Designing a nanobody against arsenate reductase ArsC

The target is bacterial arsenate reductase ArsC: MRTVAPDHLDNALSAGLQQGNQGNSAPTKKLLFVCIENSNRSQMSQAFAKMMGGENVDAYSAGSKPSGIVNPKAIAAMKELGYDLSTHDSKSLEEVKAFAPFDAVVTMGCGDACPWMPAKKFVDWEIPDPKHLEPAAFNIVRDIIQGKVKQLLLEI

The starting nanobody, numbered sequentially along its chain, is: QVQLVESGGGSVQAGGSLRLSCAASGSISDFYGMAWFRQAPGKGREGVAVIGGGAMYRDAVKGRFTISQDNAKNTLYLQMNSLKPEDTAMYYCAAIVEDVIFPFSELEEYADYWGQGTQVTVSS

The two are predicted to dock like this:
């Protein structure tokens, strides 16, 4: 059910407006987003994939060296867009392995430590680590991630 | 048990292209992944590319090399374009059979079967 006013159409579209294909759609796509700590970039990526992809997407995230904490700044930044990121956990790659195979694995700043596993697509995003940024600059990185996820969903 | 045989190596001038092939004695669709490695004289062996559906590449070859496989022919390929003298090395084909997640930098530790290698020499 959608409860968004007309002036929030972009957010409603991001929040799963694509449900119209559910009755005869292709199989759900599995996406894995990986950064180092799974505290910021990969968490926001997972959230945007869920918001925009709806029932067509199963979105996961993990860290190569998880911190165990979803950054409060990321939680605040996503709350501004109507998404409760506090329900997420900082996770290791082992914790998400059971959901393989993935249709796409997206990496952000892990270099040669980026994981390999069989997947249909590998994508690396050069997204700066927003960990120490003030909220306004943090939100610029959030908005860059939103654009990257939107483009990814068009390509899968 | 599984035999891998590389071919297609040779000498080429910088900027040129080569296509390596790796013929397998078994069905390559049964492997978890397949990979190319290289070893320059006096250096350690390093992963170049790995495929298991999609492909992942070492940074130094991204945009120049393409790994692919033909399951019907049980053959792995490496298309090498825009070759540079630093690409000079013995190139090895390898297969990965274990279902594990690992960093690309550790790819050699998880390769189970190896070919004998084919020499690529790039002159300036």
């Amino acid at each position: 059910m959608r409860t968004v006013a007309p002036d929030h159409l972009d957010n409603a579209l991001s929040a799963g407006l694509q449900q119209g294909n559910q009755g005869n759609s292709a199989p759900t796509k599995k996406l894995l987003f990986v950064c180092i700590e799974n505290s910021n970039r990969s968490q926001m990526s997972q959230a945007f994939a869920k918001m925009m992809g709806g029932e067509n997407v199963d979105a996961y995230s993990a860290g190569s060296k998880p911190s165990g904490i979803v950054n409060p700044k990321a939680i605040a930044a996503m709350k501004e867009l109507g998404y409760d990121l506090s329900t997420h956990d900082s996770k290791s790659l082992e914790e998400v392995k059971a959901f393989a195979p993935f249709d796409a694995v997206v990496t952000m700043g892990c270099g040669d430590a980026c994981p390999w596993m069989p997947a249909k697509k590998f994508v690396d995003w050069e997204i700066p680590d927003p960990k120490h940024l003030e909220p306004a600059a943090f939100n610029i990185v959030r908005d860059i991630i939103q654009g990257k996820v939107k483009q990814l969903l068009l390509e899968i | 048990q599984v035999q891998l045989v590389e071919s297609g190596g040779g000498s080429v001038q910088a900027g040129g292209s080569l296509r390596l092939s790796c013929a397998a004695s078994g069905s390559i669709s049964d492997f978890y992944g397949m990979a190319w490695f290289r070893q320059a004289p006096g250096k350690g062996r390093e992963g170049v590319a790995v495929i298991g559906g999609g492909a992942m590449y070492r940074d130094a070859v991204k945009g120049r090399f393409t790994i692919s496989q033909d399951n019907a022919k049980n053959t792995l390929y490496l298309q090498m374009n825009s070759l540079k003298p630093e690409d000079t090395a013995m190139y090895y084909c390898a297969a990965i059979v274990e279902d594990v997640i690992f960093p690309f930098s550790e790819l050699e530790e998880y390769a189970d079967y190896w070919g004998q290698g084919t020499q690529v020499t790039v002159s300036s």

All structures and binding outcomes here are computed predictions, not measurements.

Problem. The nanobody's Gly33, in CDR1, grazes target Trp116, while the backbone of its Asp99, in CDR3, hydrogen-bonds to target Lys97. Does a candidate with Gly33Glu and Asp99Gly gain or lose predicted affinity?

Solution. It loses a great deal, and the starting design stays. No reliable complex emerges. Glutamate may crowd the tryptophan, or glycine may loosen CDR3.

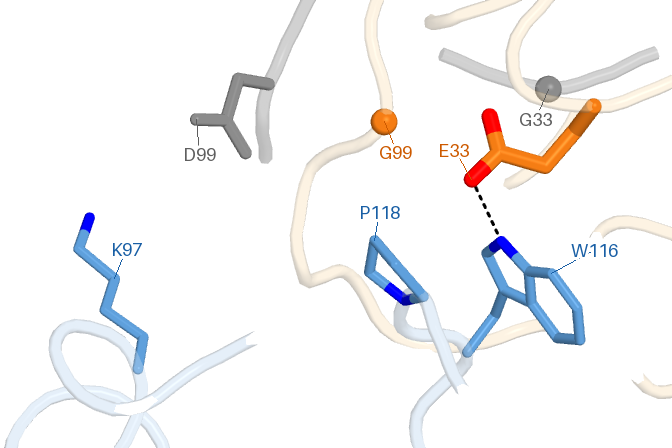
Gly33Glu and Asp99Gly, with old side chains gray, new ones orange, and target Lys97, Trp116 and Pro118 blue. In every panel, a dashed line is a polar contact in that particular model; the text goes by what most predictions agree on, which may be fewer bonds.

Problem. Ala55 in CDR2 lightly touches target Phe122. Would Ala55Val make modelled binding worse or better?

Solution. Far worse. The nanobody can no longer be placed with confidence. The branched valine may be too bulky here or may distort the loop.

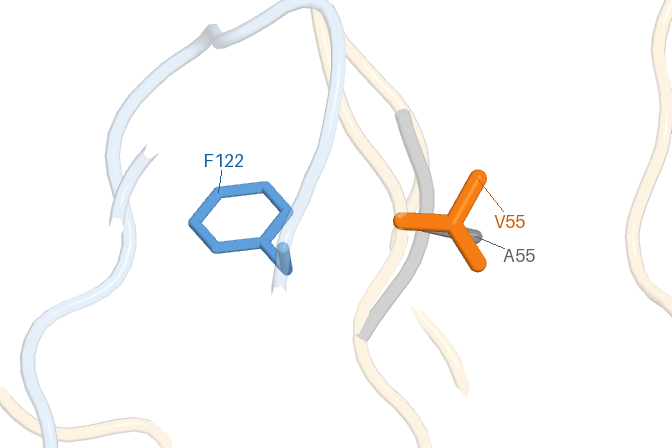
Ala55Val beside target Phe122.

Problem. In CDR3, Asp99 bonds through its backbone to target Lys97, Val100 grazes target Lys97 and Trp116, and Ser105 touches and hydrogen-bonds to target Asp112. Are Asp99Trp, Val100Ser and Ser105Lys together favourable for predicted binding?

Solution. Yes, and this becomes the best design so far. Trp99 lies against target Thr3, Val4, Ala5, Ala100 and Pro118, Ser100 makes only glancing contacts, and Lys105 keeps the packing and backbone bond with target Asp112. Framework Lys62 gains a salt bridge to target Asp124. The broad tryptophan ring plausibly helps by burying surface, though credit cannot be divided among the three.

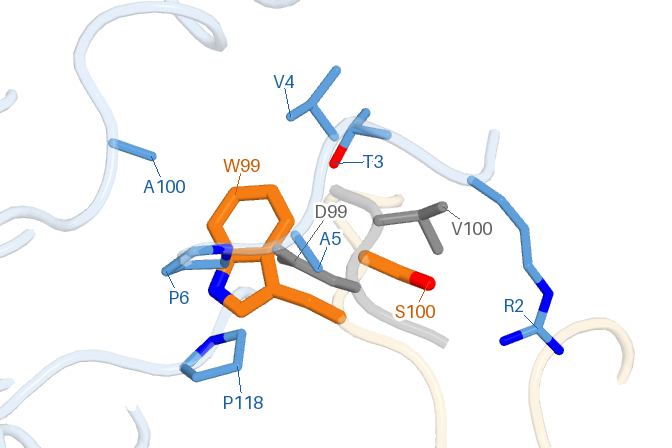
Asp99Trp and Val100Ser with target Arg2 through Pro6, Ala100 and Pro118.

Problem. In CDR3, Lys105 rests on target Asp112, and Tyr110 touches and hydrogen-bonds to target Met1 and Arg2. Do Lys105Tyr and Tyr110Leu raise or lower computed affinity?

Solution. Neither; it is about unchanged, and they are not kept. Tyr105 retains the backbone bond to target Asp112 and also reaches target Ala113, while Leu110 has no lasting contact. Gains and losses may cancel, or the target's N-terminus may contribute little.

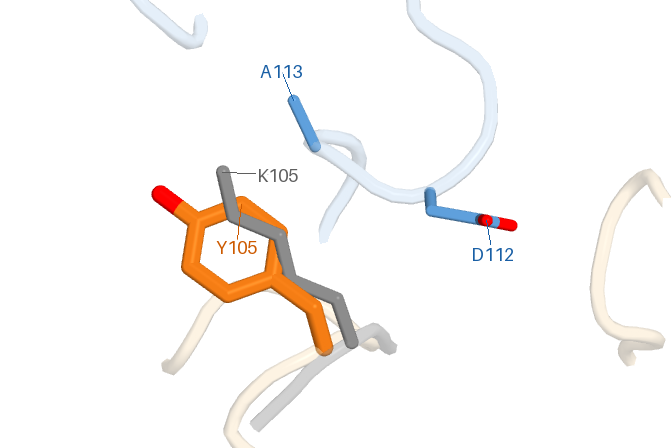
Lys105Tyr beside target Asp112 and Ala113.

Problem. The nanobody's Gly33 grazes target Trp116, its CDR2 Met56 lies on target Cys114, Trp116 and Phe122, and its Trp99 covers target Ala100, Pro118 and the N-terminal segment. Would Gly33Met, Met56Tyr and Trp99Leu worsen or improve predicted binding?

Solution. They worsen it greatly, leaving no dependable binding arrangement. Extra bulk around target Trp116 and the smaller side chain at nanobody position 99 are both possible causes.

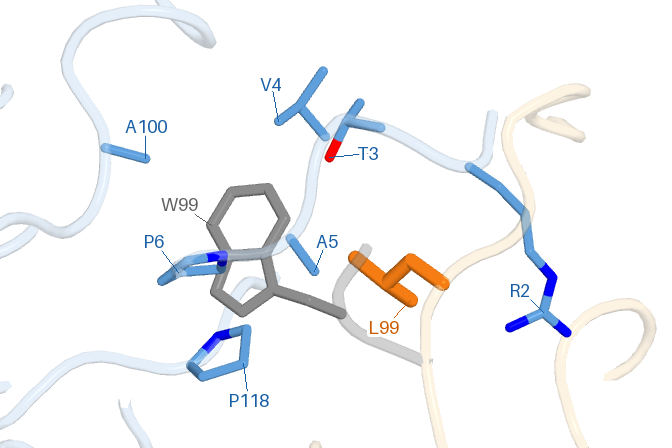
Trp99Leu with target Arg2 through Pro6, Ala100 and Pro118.

Problem. Gly54 in CDR2 shares a backbone hydrogen bond with target Ala119. Is Gly54Asp expected to favour binding?

Solution. No, it is unfavourable. Aspartate keeps that bond, touches target Lys121 and Phe122, and bonds to the latter's backbone, while the nanobody's Trp99 leaves target Thr3. These contacts do not readily explain the decline. Perhaps the loop needs glycine's backbone freedom.

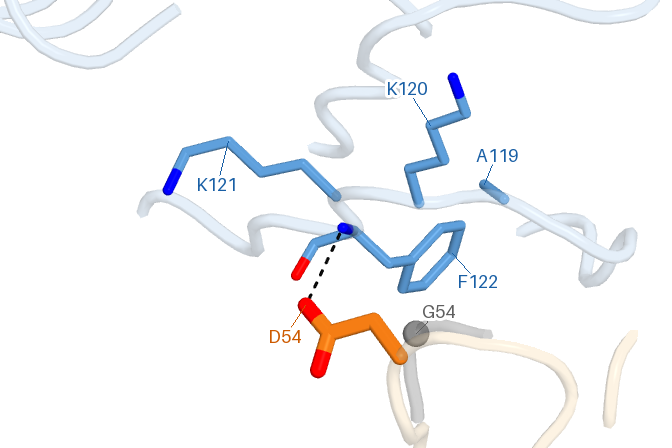
Gly54Asp beside target Ala119 through Phe122.

Problem. Tyr32 in CDR1 contacts target Ala5, Leu9 and Pro118, and Ile101 in CDR3 contacts target Lys97 and Met117. Is predicted affinity gained or lost with Tyr32Pro and Ile101Asn?

Solution. Much is lost. Pro32 only skims target Trp116 and Pro118, Asn101 shifts to target Leu93, and salt bridges to target Arg2 and Asp124 disappear. Both mutations remove nonpolar surface, and proline may also bend CDR1, so either could be responsible.

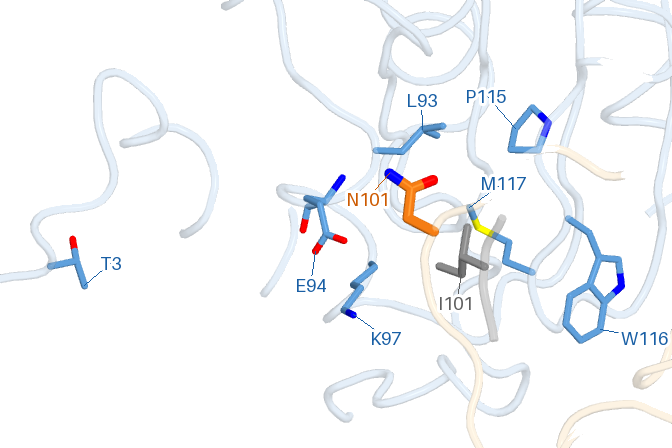
Ile101Asn with target residues including Leu93, Lys97 and Met117.

Problem. Ser100 in CDR3 brushes target Met1, Arg2 and Trp116 through Pro118. Would Ser100Ala make computed binding worse or better?

Solution. Neither, and serine stays. Alanine still brushes target Trp116 through Pro118, suggesting that the hydroxyl adds little and either small residue fits.

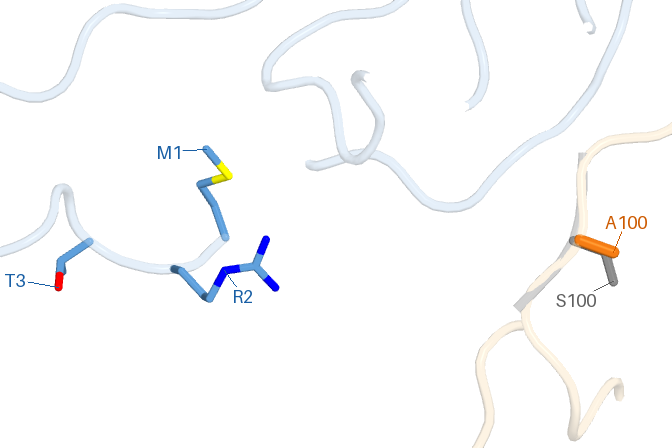
Ser100Ala with target Met1, Arg2 and Thr3.

Problem. The nanobody's Gly33 sits at the edge of target Trp116, and its Gly54 bonds to the backbone of target Ala119. Are Gly33Phe and Gly54Phe favourable for modelled binding?

Solution. No, they are strongly unfavourable. With no trustworthy structure, new contacts are unknown. One or both glycine sites probably cannot accommodate a large ring.

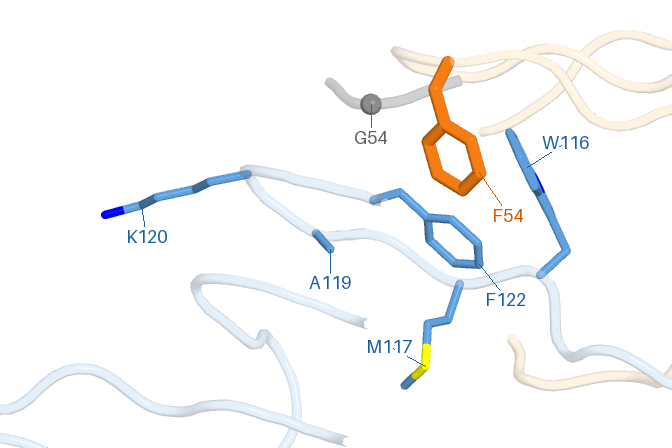
Gly54Phe with target residues including Ala119, Lys120 and Phe122.

Problem. The nanobody's Met56 covers target Cys114, Trp116 and Phe122, and its Trp99 covers a patch including target Ala100 and Pro118. Do Met56Arg and Trp99Asp increase or decrease predicted affinity?

Solution. They decrease it sharply. Arg56 packs only against target Trp116, and Asp99 has no stable contact. Charged groups are costly to remove from water, so they likely suit these largely nonpolar patches poorly.

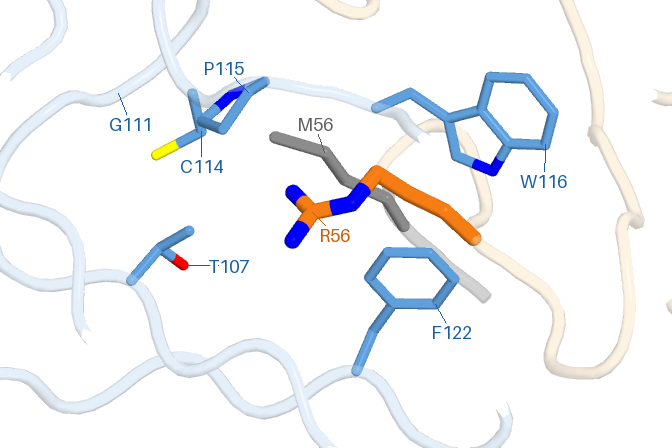
Met56Arg with target residues including Cys114, Trp116 and Phe122.

Problem. Around target Trp116, the nanobody's Met56 packs closely, its Ser100 makes light contact, and its CDR3 Phe102 adds both packing and a backbone hydrogen bond. Would Met56Leu, Ser100Asp and Phe102Trp leave expected binding worse or better?

Solution. Far worse, and the nanobody docks differently. Leu56 keeps target Trp116 and Phe122 but loses Cys114, Asp100 has no consistent partner, and Trp102 moves to target Lys97 without the backbone bond. The larger ring or new charge may displace CDR3, but neither is isolated.

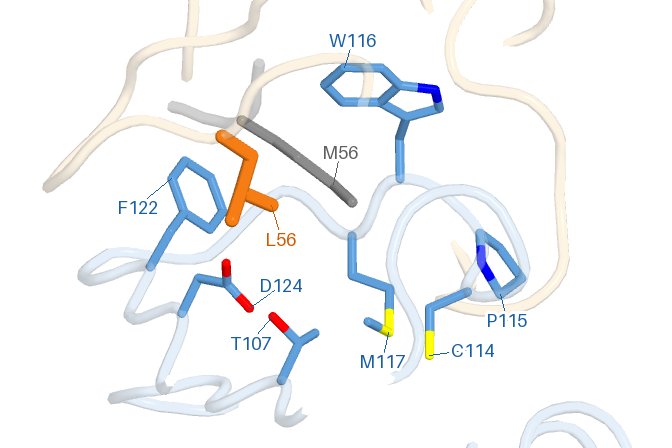
Met56Leu with target residues including Cys114, Trp116 and Phe122.

Problem. The nanobody's Gly52, in CDR2, and Lys105 form backbone bonds with target Ala119 and Asp112 respectively, while its Met56 occupies the patch around target Trp116. Does a candidate with Gly52Asn, Met56Arg and Lys105Gly gain or lose modelled affinity?

Solution. It loses heavily, and its position on the target is uncertain. Asparagine may obstruct a close backbone approach, arginine again brings charge to a nonpolar patch, and glycine gives up side-chain packing. Any of these could contribute.

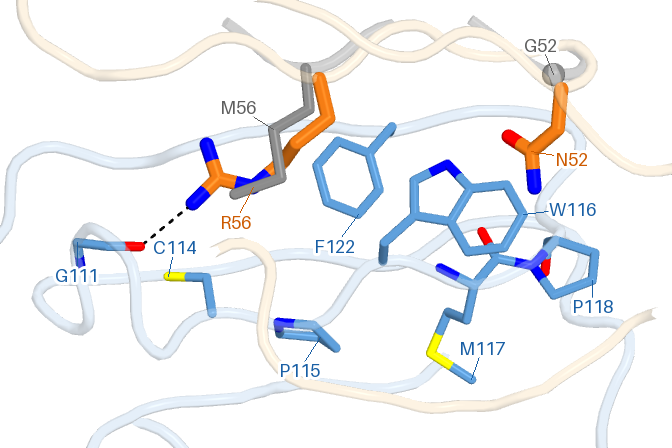
Met56Arg and Gly52Asn with target residues including Cys114 through Pro118 and Phe122.

Problem. Phe102 in CDR3 leans on target Trp116, and their backbones share a hydrogen bond. Is Phe102Tyr favourable for predicted binding?

Solution. Yes, strongly, making this the best design so far. Tyrosine keeps both interactions. Asp59 in CDR2 gains packing on target Gly111 and hydrogen bonds with target Asp112, while some contacts elsewhere lapse, including a salt bridge to target Arg2. The added hydroxyl has no evident target partner, so its benefit may be indirect, through how the loops settle.

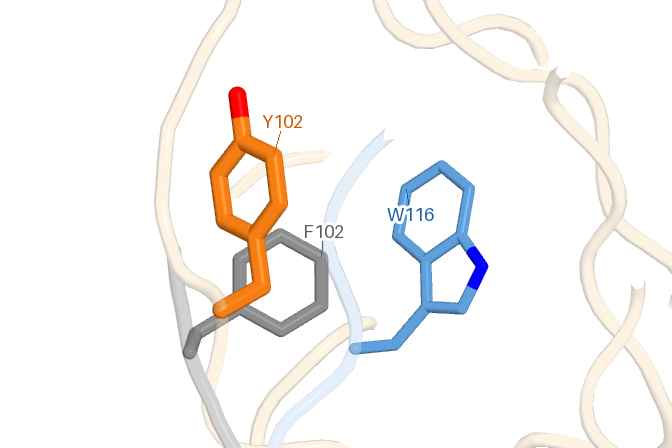
Phe102Tyr beside target Trp116.

Problem. Gly33 in CDR1 just reaches target Trp116, and Glu109 in CDR3 has no regular target contact. Do Gly33Ser and Glu109Ala make computed binding worse or better?

Solution. Better, and both join the best design so far. Ser33 hydrogen-bonds to target Trp116, although the nanobody's Tyr32 and Tyr102 lose packing on target Pro118 and Trp116 respectively. Serine seems small enough to fit where the bulkier replacements may not. Ala109 remains off the interface, but could help indirectly.

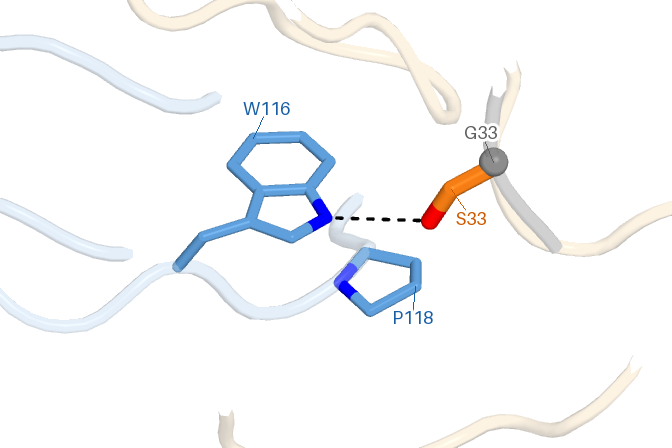
Gly33Ser beside target Trp116 and Pro118.

Problem. The nanobody's Gly54 now makes backbone bonds with target Ala119 and Lys120, and its Tyr102 with target Trp116. Does predicted affinity rise or fall with Gly54Pro and Tyr102Phe?

Solution. It falls steeply, with no convincing complex. Proline restricts the backbone and lacks an amide hydrogen, which could break the CDR2 pairing. Undoing the helpful tyrosine probably costs something too.

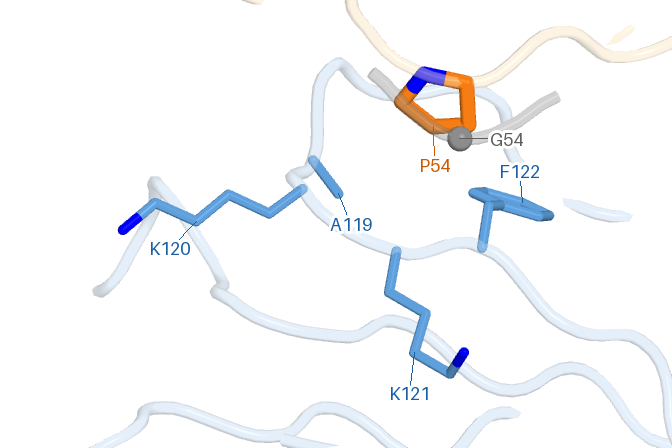
Gly54Pro beside target Ala119 through Phe122.

Problem. In CDR2, Met56 contacts target Cys114, Trp116 and Phe122, while Asp59 touches target Gly111 and hydrogen-bonds with the similarly charged target Asp112. Would Met56Trp and Asp59Asn weaken or strengthen modelled binding?

Solution. They weaken it greatly. Trp56 loses target Cys114, and Asn59 gives up its contacts, merely grazing target Glu126. Any relief of charge repulsion is apparently outweighed by lost bonds or the ring's bulk.

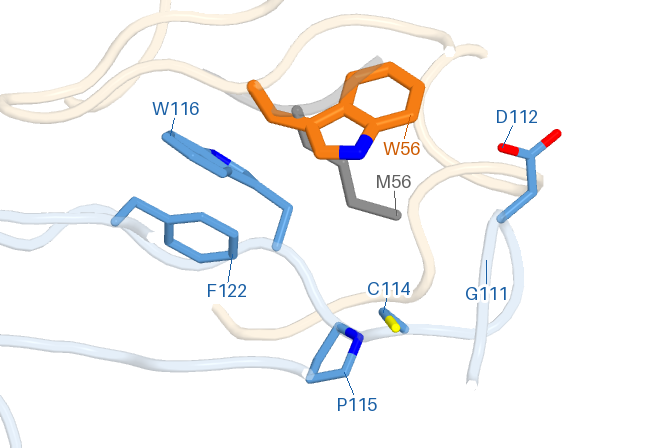
Met56Trp with target residues including Asp112, Cys114, Trp116 and Phe122.

Problem. Gly53 in CDR2 skims target Ala119 and Lys120, and Ser100 in CDR3 skims target Lys97 and Trp116 through Pro118. Are Gly53Asn and Ser100Asn expected to favour binding?

Solution. No, they are highly unfavourable. Asn100 gains a hydrogen bond to target Lys97 and Asn53 still makes only light contact, but the nanobody's Gly52 and Gly54 lose backbone bonds to target Ala119 and Lys120 respectively. A reshaped CDR2 is a plausible cause, though the mutations are not tested separately.

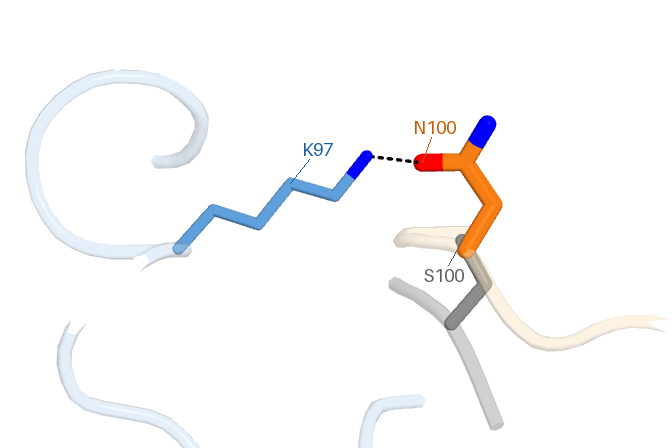
Ser100Asn beside target Lys97.

Problem. Asp30 in CDR1 has no persistent target contact, Arg58 in CDR2 grazes target Asp112, and Lys105 in CDR3 packs against that same aspartate. Do Asp30Ser, Arg58Ala and Lys105Gly raise or lower predicted affinity?

Solution. They lower it. Ser30 and Ala58 make no lasting contact. Gly105 forms a backbone bond with target Asp112, but the nanobody's Asp59 loses its hydrogen bonds there. Removing positive charges near this acidic residue may be part of the cost.

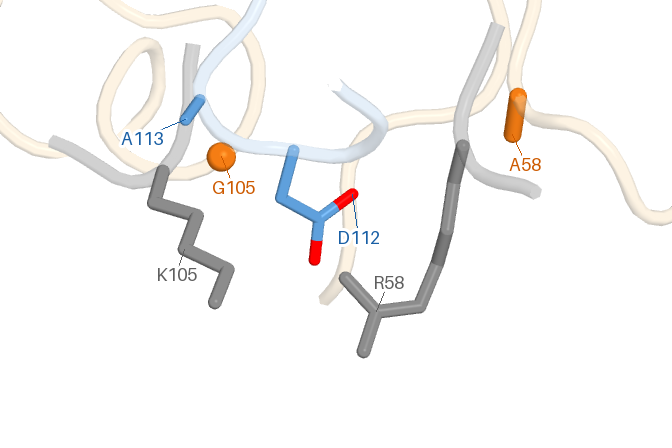
Lys105Gly and Arg58Ala with target Asp112 and Ala113.

The best design overall carries Gly33Ser, Asp99Trp, Val100Ser, Phe102Tyr, Ser105Lys and Glu109Ala, and is predicted to bind far better than the start. Its sequence is: QVQLVESGGGSVQAGGSLRLSCAASGSISDFYSMAWFRQAPGKGREGVAVIGGGAMYRDAVKGRFTISQDNAKNTLYLQMNSLKPEDTAMYYCAAIVEWSIYPFKELEAYADYWGQGTQVTVSS

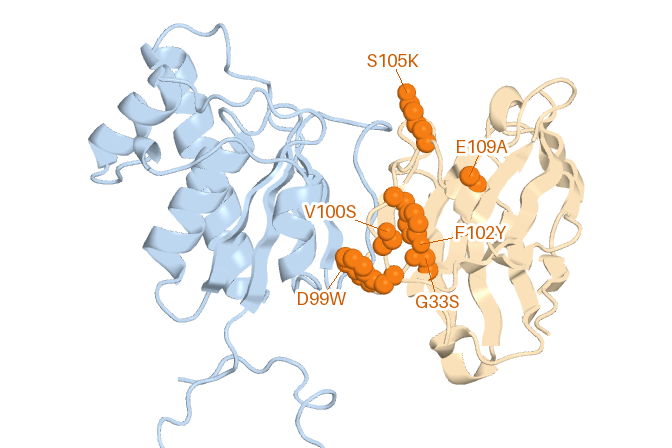
The final complex, with the target pale blue, the nanobody pale orange, and side chains that differ from the start as orange spheres.

The predictions favour a nanobody that grips the target loop from Gly111 to Lys120 with backbone hydrogen bonds and surrounds its Trp116. In CDR2, Gly52 and Gly54 pair with target Ala119 and Lys120, while in CDR3, Tyr102 and Phe104 pair with target Trp116 and Cys114. Tyrosine at position 102 is the only gain traced to a single mutation.

Nonpolar side chains are favoured at nanobody Val50 and Met56, against target Trp116, and at Trp99 and Ile101, around target Lys97 and Met117. Polar support comes from a small Ser33 bonding to target Trp116, Asp59 and Lys105 beside target Asp112, and Lys62 opposite target Asp124. Nanobody position 100 appears best kept small.

The predictions disfavour replacing the CDR2 glycines or enlarging Ala55. On evidence from combined mutations, they also argue against bulk at nanobody position 33, replacing Met56, and putting charged or strongly polar groups at positions 99 and 101. Added contacts alone do not ensure better predicted binding, so the safer course is to preserve the loop shapes that allow the backbones to pair.